# Mutating a minibinder against a Moraxellaceae immunity protein

The target is an Immunity protein 40 domain-containing protein from Moraxellaceae, and the sequence used here may be a single domain of it. The binding site spans several β-strands, their adjoining loops and the end of a helix.

Target sequence: MSQILEFYSRLGESLKNNGINEKALPISETNTILDIYLSNHFLVLGGDIYVKKINGSFELFYADWFYEGDNIEDSITKAKKYLRQFGRKDLYVSFVVK

Starting minibinder, 86 residues: MITATYDKKTDILTITIEVDGKTYEIEIDLSKERILRITDPPSVKVRYSVLGGLAKAYVKVGGKRFRVILDLDTGEINAREKPKKQ

Backbone model:
Amino acid sequence: MSQILEFYSRLGESLKNNGINEKALPISETNTILDIYLSNHFLVLGGDIYVKKINGSFELFYADWFYEGDNIEDSITKAKKYLRQFGRKDLYVSFVVK
Amino acid sequence: MITATYDKKTDILTITIEVDGKTYEIEIDLSKERILRITDPPSVKVRYSVLGGLAKAYVKVGGKRFRVILDLDTGEINAREKPKKQ
């Protein structure tokens, strides 16, 4: 848990200006956080994706995913596979984990 | 059009969506984690999670997608239609 909190503290950006009390991570960091989730036995149920605009605000992106299974390793693999399709540097992800 | 309300005493999240002149309501009991009611259930697909001080609901109806996020500590709700790919 503390490893996750430290990662979000360093690299996460708040969605509070969007009315959401959580942080999103740059898409370039998602493989790393997903490995941390795996190591800590978290099931990744899915996520929302945001576009960070030039002015620093976040807009909801059209793409999201939801994992229907109950296998932790599979959920991590599926999340990595899904997110790999996006090559944009302005995308941020908020995960739904269990 | 989407609106949502949360009754903290009952722990029920109510989502109201209007698409093409028809109104859909979804009631979710967040404490028991079950859907209590859906208007015209074959027309509506709902997924939700309650985790980390947030309740999140995702609704498909009428060819549109909607997201509701509830902050369980403050009662604040972010409800919106999701953008389409274009």
């Amino acid at each position: 848990m503390s490893q996750i909190l430290e990662f979000y503290s360093r690299l996460g950006e708040s969605l509070k200006n969007n009315g959401i009390n959580e942080k999103a991570l740059p898409i370039s960091e998602t493989n790393t956080i997903l490995d941390i989730y795996l190591s800590n036995h978290f099931l990744v149920l899915g996520g929302d994706i945001y576009v960070k605009k030039i002015n620093g605000s976040f807009e909801l992106f059209y793409a999201d995913w939801f994992y229907e299974g109950d296998n932790i390793e599979d959920s991590i693999t599926k999340a990595k596979k899904y997110l790999r399709q996006f090559g944009r540097k302005d995308l941020y992800v908020s995960f739904v984990v269990k | 059009m989407i609106t949502a309300t949360y009754d903290k005493k009952t722990d029920i999240l109510t989502i109201t969506i209007e698409v093409d002149g028809k109104t859909y309501e979804i009631e979710i009991d967040l404490s028991k984690e079950r859907i209590l009611r859906i208007t015209d259930p074959p027309s509506v697909k709902v997924r939700y999670s309650v985790l980390g001080g947030l309740a999140k609901a995702y609704v498909k109806v009428g060819g549109k997608r909607f997201r509701v996020i509830l902050d369980l500590d403050t009662g604040e709700i972010n409800a919106r239609e999701k953008p389409k790919k274009q």

At this site the target presents acidic side chains (Glu22, Asp48, Asp64, Glu68) among nonpolar and aromatic ones (Ile20, Tyr50, Leu60, Tyr62, Phe66). All structures and binding changes described here are predictions of a computational model, not experimental observations. Each trial mutates the best design so far and is compared with it.

## Trial 1: R47E/K82R

Binder Arg47, on strand 5, lies against target Phe66 and forms a salt bridge with target Glu68. Binder Lys82, in the C-terminal loop, pairs with the target's Asp48 and Asp64 and touches its Leu60. Together, R47E/K82R seem inconsequential for predicted binding, and the starting design stays.

Binder Glu47 keeps the aromatic contact but puts a negative charge near target Glu68. Binder Arg82 retains the salt bridges and adds hydrogen bonds to the backbone of target Phe61 and Ala63. A loss at one position may be cancelling a gain at the other.

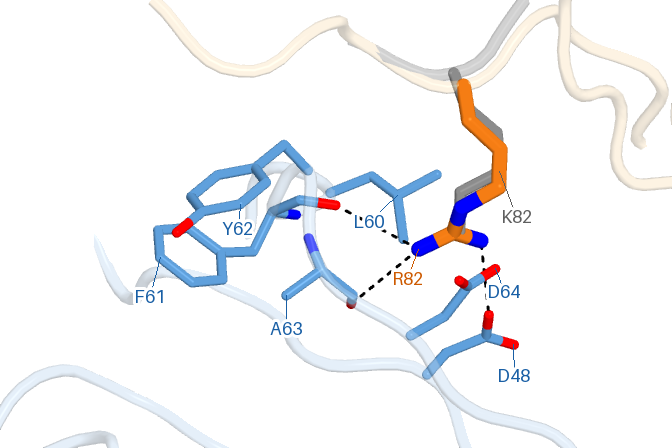
K82R, with the old side chain in gray, the new one in orange, and target residues including Asp48, Phe61, Ala63 and Asp64 in blue. These views use one predicted model apiece and draw its polar contacts as dashes; the text counts only contacts that most of the models share.

## Trial 2: L51M/R80I

Binder Leu51, on strand 5, touches target Val97, and binder Arg80, on strand 8, rests against target Leu60. After L51M/R80I, the binder is expected to show about the same affinity, so neither mutation is kept.

The methionine reaches target Phe42 as well as Val97, whereas the isoleucine only grazes target Leu60. These packing changes may offset each other, or both may matter little.

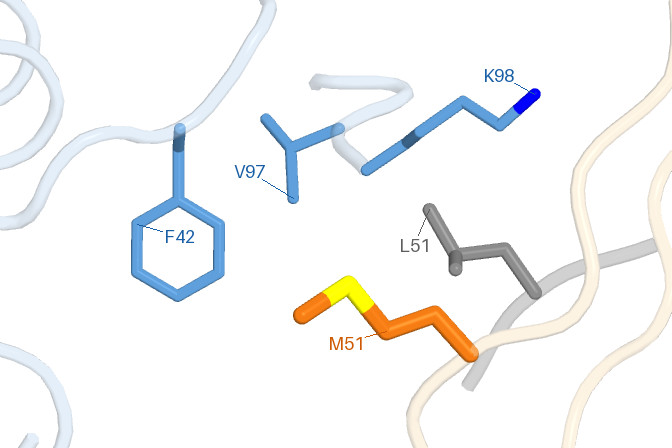
L51M beside target Phe42, Val97 and Lys98.

## Trial 3: K56V/K85M

Binder Lys56, on strand 6, forms a salt bridge with target Glu22, while binder Lys85, in the terminal loop, leans on target Tyr62. The calculations indicate that K56V/K85M strongly disfavors complex formation, and the pair is discarded.

The model cannot place this variant reliably, so its contacts are unknown. Losing the salt bridge is a plausible cause, but the two mutations cannot be separated.

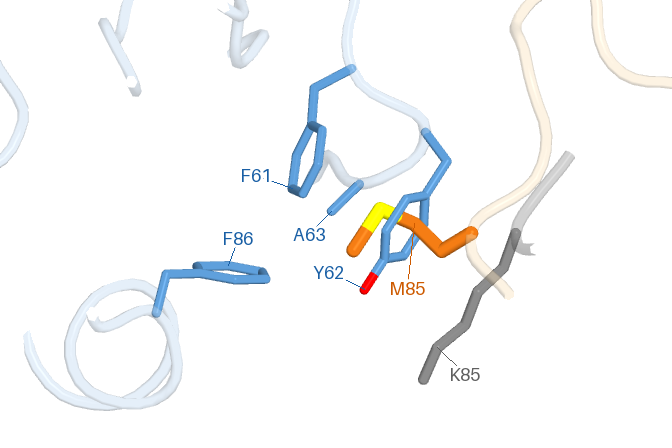
K85M near target Phe61, Tyr62, Ala63 and Phe86, with the variant superimposed on the earlier design's pose.

## Trial 4: R67Y/K82L

Binder Arg67, on strand 7, forms a salt bridge with the target's Asp48, hydrogen-bonds to its Tyr50 and touches its Leu60. Binder Lys82 engages target Asp48 and Asp64. R67Y/K82L is worth a look because it is predicted to impair binding severely, leaving the starting design in place.

No dependable bound structure emerges. Both mutations remove positive charge facing target Asp48, which probably leaves that carboxylate poorly compensated.

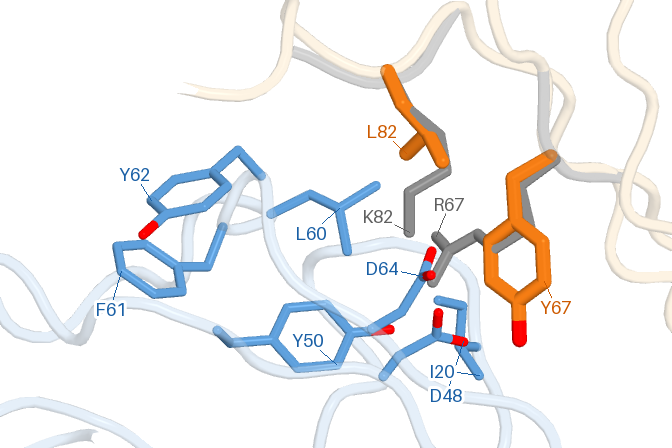
R67Y/K82L overlaid on the earlier design's pose, near target Asp48, Tyr50, Leu60 and Asp64.

## Trial 5: I69V/P83V

Binder Ile69, on strand 7, contacts target Ile20, and binder Pro83, in the terminal loop, sits against target Leu60 and Tyr62. Introducing I69V/P83V decreases predicted affinity, and the mutations are dropped.

The binder shifts on the target. Its Val69 touches target Ile20 and Glu22, its Val83 keeps only target Tyr62, and its Arg65 loses a hydrogen bond to that tyrosine's backbone. Proline's rigid ring may help position the loop, although the shorter side chain at position 69 could also contribute.

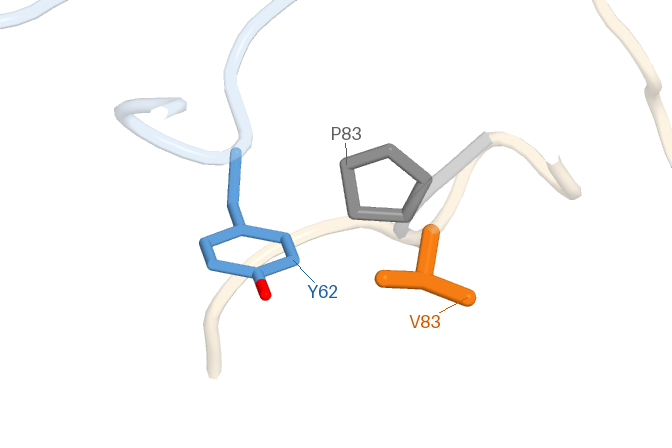
P83V beside target Tyr62, with the old binder superimposed on the new pose.

## Trial 6: N78F/K85N

Binder Asn78, on strand 8, hydrogen-bonds to the backbone of target Asn18, and binder Lys85 touches target Tyr62. In the model, N78F/K85N appears unfavorable to binding and is not carried forward.

The phenylalanine meets target Gly19 but cannot supply the hydrogen bond. Binder Asn85 bonds instead to the target's Asp64 backbone and Tyr82. Elsewhere, binder Arg47 gains contacts, while binder Arg65 loses its backbone bond and binder Pro83 leaves target Leu60. The new interactions apparently fail to repay those lost.

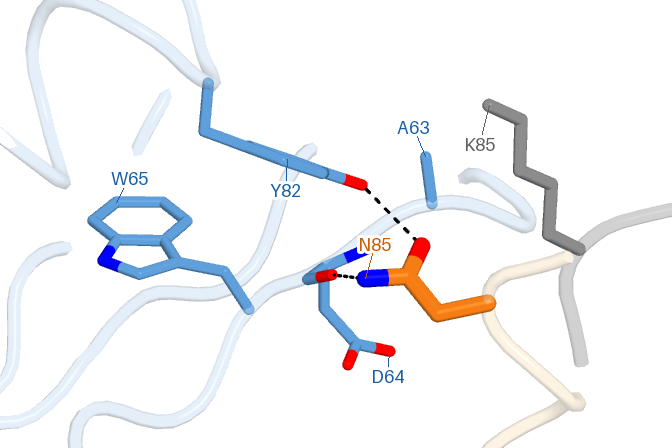
K85N near target Ala63, Asp64, Trp65 and Tyr82, with the old binder overlaid on the new pose.

## Trial 7: R67Y/K82F

Binder Arg67 and Lys82, which share target Asp48 as a salt-bridge partner, both become aromatic. After R67Y/K82F, the binder is predicted to show a large loss in affinity, and the starting design remains.

The binder settles in a different position, with its Tyr67 touching target Ile20 and bonding to the backbone of target Asn21. Binder Phe82 lies against target Ile20 and Leu60. Aromatic packing seems a poor substitute for polar partners to the aspartates.

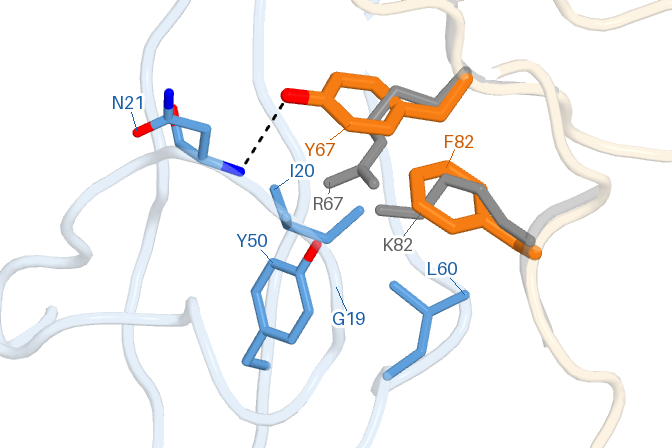
R67Y/K82F among target Ile20, Asn21, Tyr50 and Leu60, with the old binder superimposed on the new pose.

## Trial 8: L54E/R67M

Binder Leu54, on strand 6, rests against target Glu22, and binder Arg67 bonds to target Asp48 and Tyr50. The calculations indicate that L54E/R67M strongly disfavors the complex, so the pair is set aside.

The bound arrangement is too uncertain to interpret. On chemical grounds, the glutamate could repel target Glu22, and methionine cannot reproduce arginine's polar bonds. Either or both may be responsible.

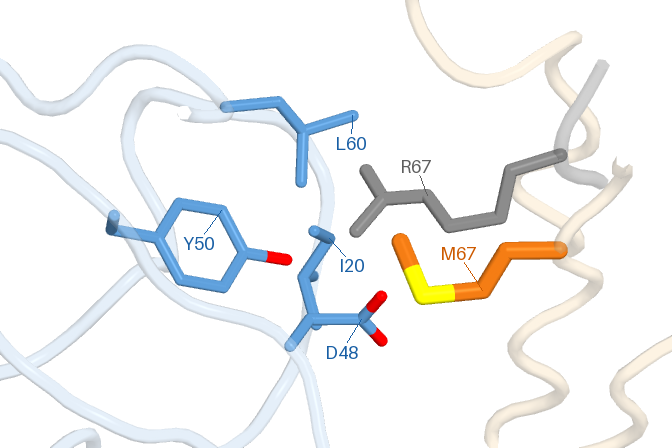
R67M with target Ile20, Asp48, Tyr50 and Leu60.

## Trial 9: K82R

Binder Lys82, which bridges target Asp48 and Asp64, now changes alone. K82R merits attention because it improves predicted binding, and it enters the best design so far.

The arginine preserves the salt bridges, lies against target Leu60 and Asp64, and hydrogen-bonds to the backbone of target Phe61 and Ala63. Its broad guanidinium group probably helps by offering more donors with the same charge. Binder Arg47 also gains a bond to the backbone of target Tyr67. Comparison with trial 1 suggests that R47E masked the benefit there.

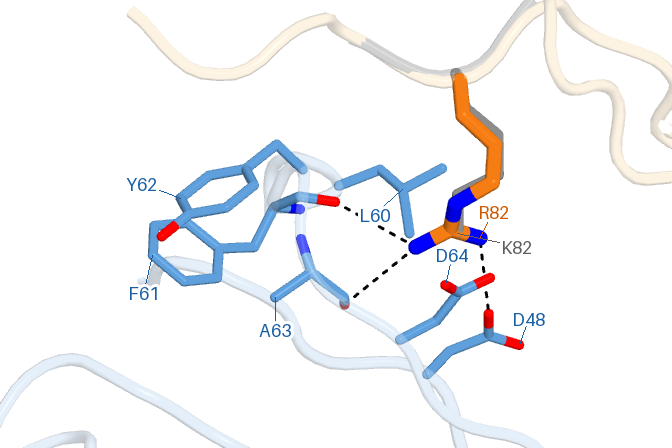
K82R with target Asp48 and the segment from Leu60 to Asp64.

## Trial 10: L51M/R67Q

Binder Leu51 touches target Val97, while binder Arg67 engages target Asp48, Tyr50 and Leu60. Introducing L51M/R67Q increases predicted affinity, and both mutations are carried forward with K82R.

The methionine now contacts target Lys98. The glutamine gives up the salt bridge but hydrogen-bonds to target Asp48 and Tyr50 and still touches target Leu60. The binder's terminal loop also gains contact with target Phe61 and Tyr62. Neither mutation can be credited alone, but a neutral hydrogen-bond donor seems acceptable at position 67, at least with binder Arg82 present.

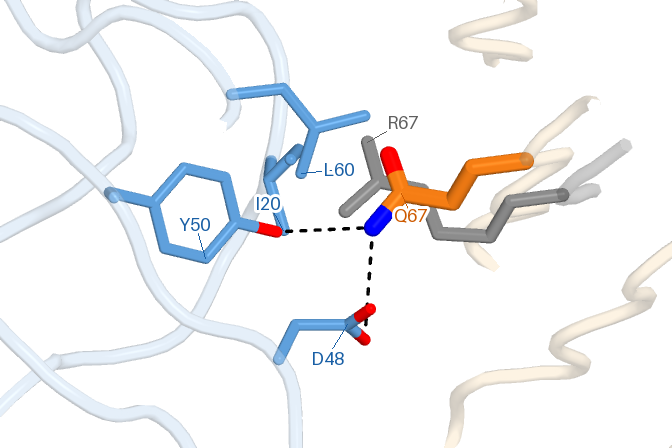
R67Q with target Ile20, Asp48, Tyr50 and Leu60.

## Trial 11: D71T

Binder Asp71, on strand 7, hydrogen-bonds to target Asn21. Placed in the best design so far, D71T seems unfavorable to computed binding, so the aspartate stays.

Threonine only brushes target Gly19 and Asn21, and binder Gln67 loses its hold on target Tyr50 and Leu60. The aspartate's hydrogen bond may help keep strand 7 seated in this design.

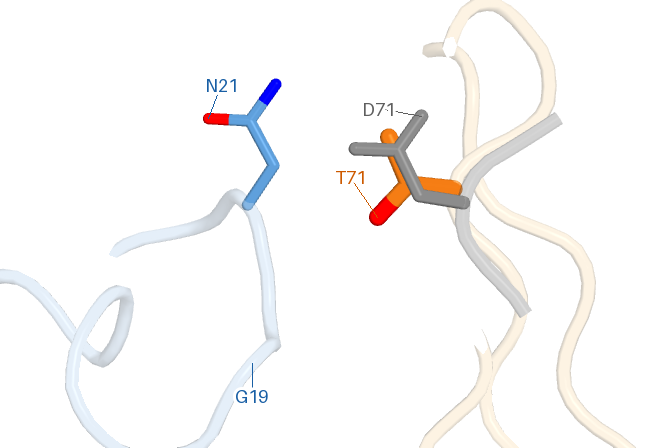
D71T beside target Gly19 and Asn21.

## Trial 12: Q67R/R80E

Binder Gln67 hydrogen-bonds to target Asp48 and Tyr50. Binder Arg80 touches target Leu60 and, in this design, bonds to the backbone of target Asn18. After Q67R/R80E, the binder is expected to gain affinity, and the best design so far becomes L51M/R80E/K82R.

The restored binder Arg67 recovers its salt bridge to target Asp48 and both bonds to and lies against target Tyr50. Binder Glu80 keeps only the leucine contact, and binder Glu76 now meets target Gly19. Removing a positive charge at position 80 might ease repulsion among the binder's arginines, but the individual contributions are unresolved.

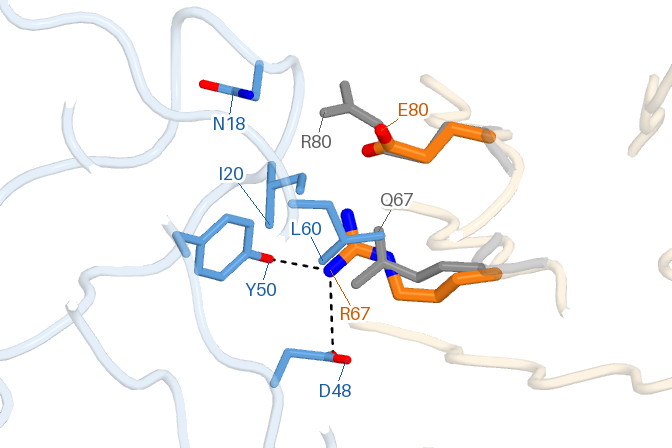
Q67R/R80E with target Asn18, Ile20, Asp48, Tyr50 and Leu60.

## Trial 13: E80Q

Binder Glu80 rests on target Leu60. The calculations indicate that E80Q is roughly neutral toward complex formation, and glutamate is retained.

Glutamine, similar in size, makes the same contact. The negative charge itself therefore appears unnecessary here.

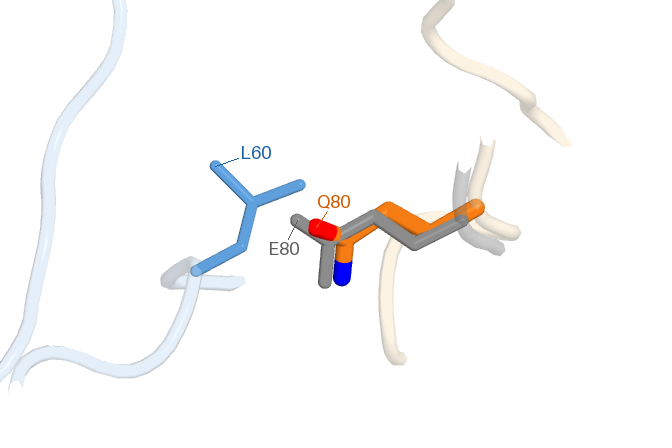
E80Q beside target Leu60.

## Trial 14: P83I

Binder Pro83 now nestles against target Leu60 and Phe61. P83I is instructive because it greatly impairs modelled binding, and the proline stays.

Isoleucine makes only glancing contact with target Tyr62. Binder Arg65 loses its backbone bond, and the salt bridge to target Glu68 passes from binder Arg47 to binder Lys45. Since isoleucine is also nonpolar, proline's shape and backbone restraint are probably what matter, consistent with trial 5.

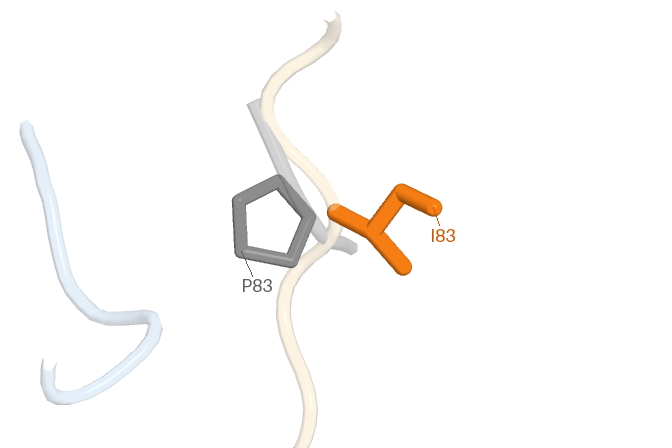
P83I, with the old binder overlaid on the new pose and no target residue near enough to be drawn.

## Trial 15: R82L/K85Q

Binder Arg82 pairs with target Asp48 and Asp64 and bonds to the backbone of target Phe61, while binder Lys85 touches target Tyr62. Introducing R82L/K85Q sharply decreases predicted affinity, and neither is kept.

Leucine scarcely reaches target Asp48, Leu60 and Asp64, and the glutamine bonds to the backbone of target Asp64. The lost salt bridges are a likely cause, in line with trials 4 and 7, though K85Q may add to the cost.

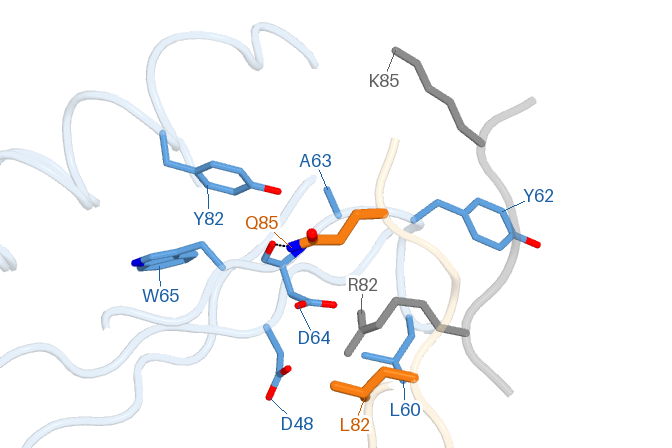
R82L/K85Q with target residues including Asp48, Leu60, Tyr62 and Asp64.

## Trial 16: N78R

Binder Asn78 bonds to the backbone of target Asn18 and touches target Ile20. N78R appears unfavorable to predicted binding and is not adopted.

Arginine keeps the bond and spreads across target Asn18, Gly19 and Ile20, so its own contacts do not explain the result. Packing is lost elsewhere, between binder Arg67 and target Tyr50 and between binder Glu76 and target Gly19. A bulky residue here may disturb its neighbors, which would also fit trial 6.

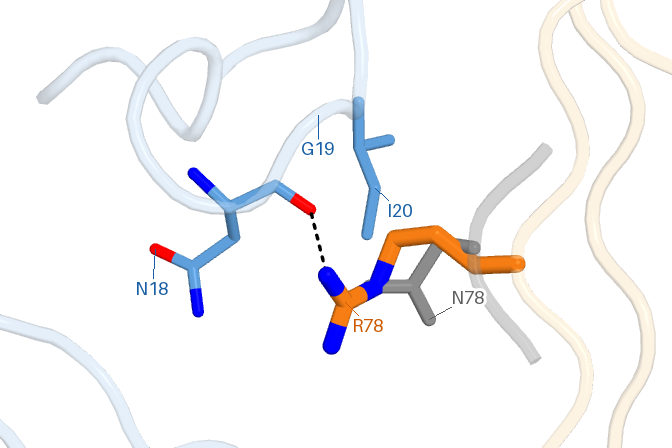
N78R beside target Asn18, Gly19 and Ile20.

## Trial 17: K56E/Y58I

On strand 6, binder Lys56 pairs with target Glu22, and binder Tyr58 hydrogen-bonds to target Asp48 while touching target Phe66. After K56E/Y58I, the binder is predicted to suffer a large loss in affinity, and the pair is discarded.

The model finds no trustworthy placement. Charge reversal could repel target Glu22, and isoleucine lacks tyrosine's ring and hydroxyl, so either mutation could be costly.

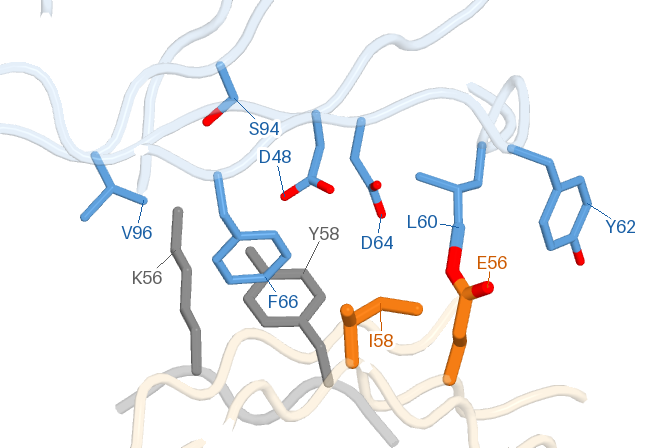
K56E/Y58I with target residues including Asp48, Asp64, Phe66 and Val96.

## Trial 18: R82I/P83Y

Binder Arg82 bridges target Asp48 and Asp64, and binder Pro83 contacts target Leu60 and Phe61. The calculations indicate that R82I/P83Y heavily disfavors complex formation, so the best design so far is unchanged.

Both new side chains merely skim the target, and binder Arg65 again loses its backbone bond. Binder Met51 gains contact with target Phe42 and Val97, but this apparently cannot offset removing both charge and rigidity from the loop.

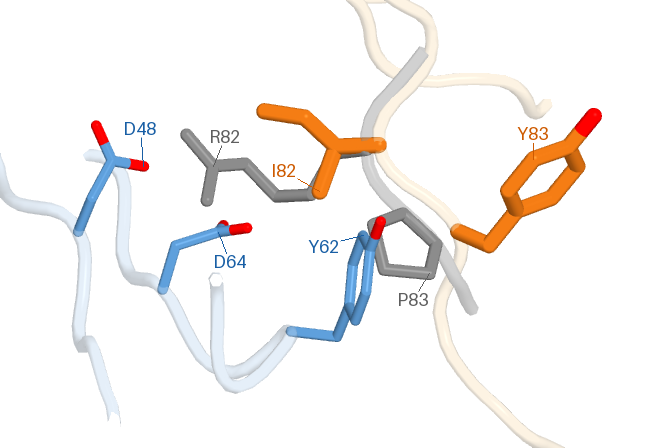
R82I/P83Y near target Asp48, Tyr62 and Asp64, with the old binder superimposed on the new pose.

## Trial 19: K85H

Binder Lys85 lies against target Tyr62. K85H deserves a look because it impairs predicted binding, and the lysine stays.

Histidine touches the same tyrosine, so the local contacts offer no clear explanation. Lysine's flexibility or fuller positive charge may suit this acidic target better.

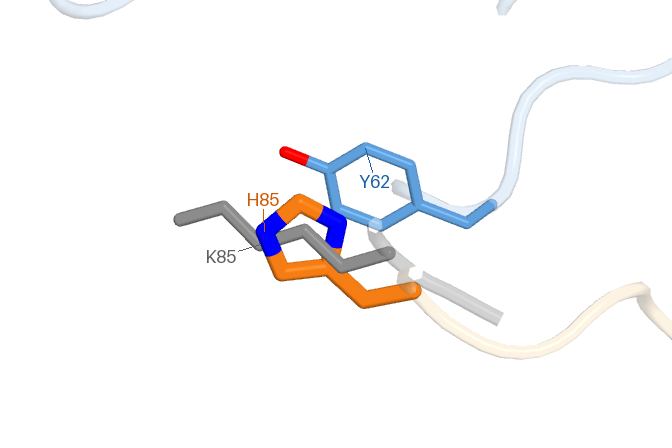
K85H beside target Tyr62.

## The resulting design: L51M/R80E/K82R

The overall best design comes from trial 12. It is predicted to bind far better than the starting design, and its interface is modelled with confidence.

Final sequence: MITATYDKKTDILTITIEVDGKTYEIEIDLSKERILRITDPPSVKVRYSVMGGLAKAYVKVGGKRFRVILDLDTGEINAEERPKKQ

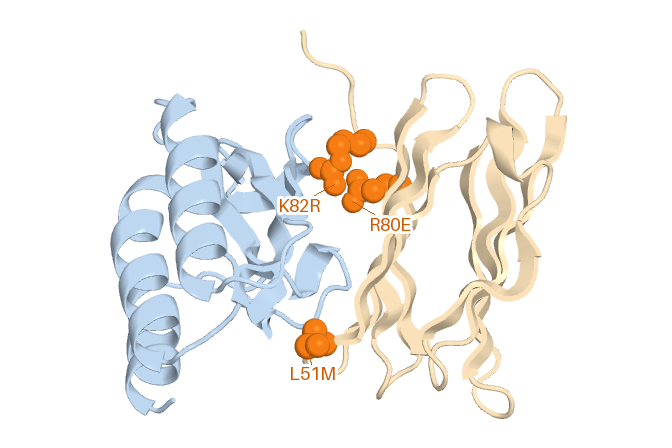
The whole final complex, with the target in pale blue, the binder in pale orange and the L51M/R80E/K82R side chains as orange spheres.

## What this target wants from a binder

The predictions favor positive charge and hydrogen-bond donors facing target Asp48 and Asp64. The clearest case is arginine at binder position 82, which outperforms lysine and also reaches the target backbone. Binder position 67 suits arginine, or glutamine when binder Arg82 is present. Binder Tyr58 and Arg65 complete this polar network, although neither is tested alone.

Around that center, the predictions favor keeping the binder's rigid Pro83 against target Leu60 and Phe61, its Lys85 beside target Tyr62, and its small polar Asn78 and Asp71 near target Asn18 and Asn21. Paired mutations also support basic residues at binder positions 47 and 56, opposite target Glu68 and Glu22. Binder positions 51 and 80 seem more permissive, with leucine or methionine plausible at the first and glutamate or glutamine about equal at the second.

The changes to avoid are nonpolar or aromatic residues at binder positions 67 and 82, replacement of its Pro83, bulky side chains at position 78, and acidic residues facing the target's glutamates. Several of these cautions rest on double mutants, but together they suggest that added packing does not compensate, in predicted binding, for leaving the target's carboxylates without polar partners.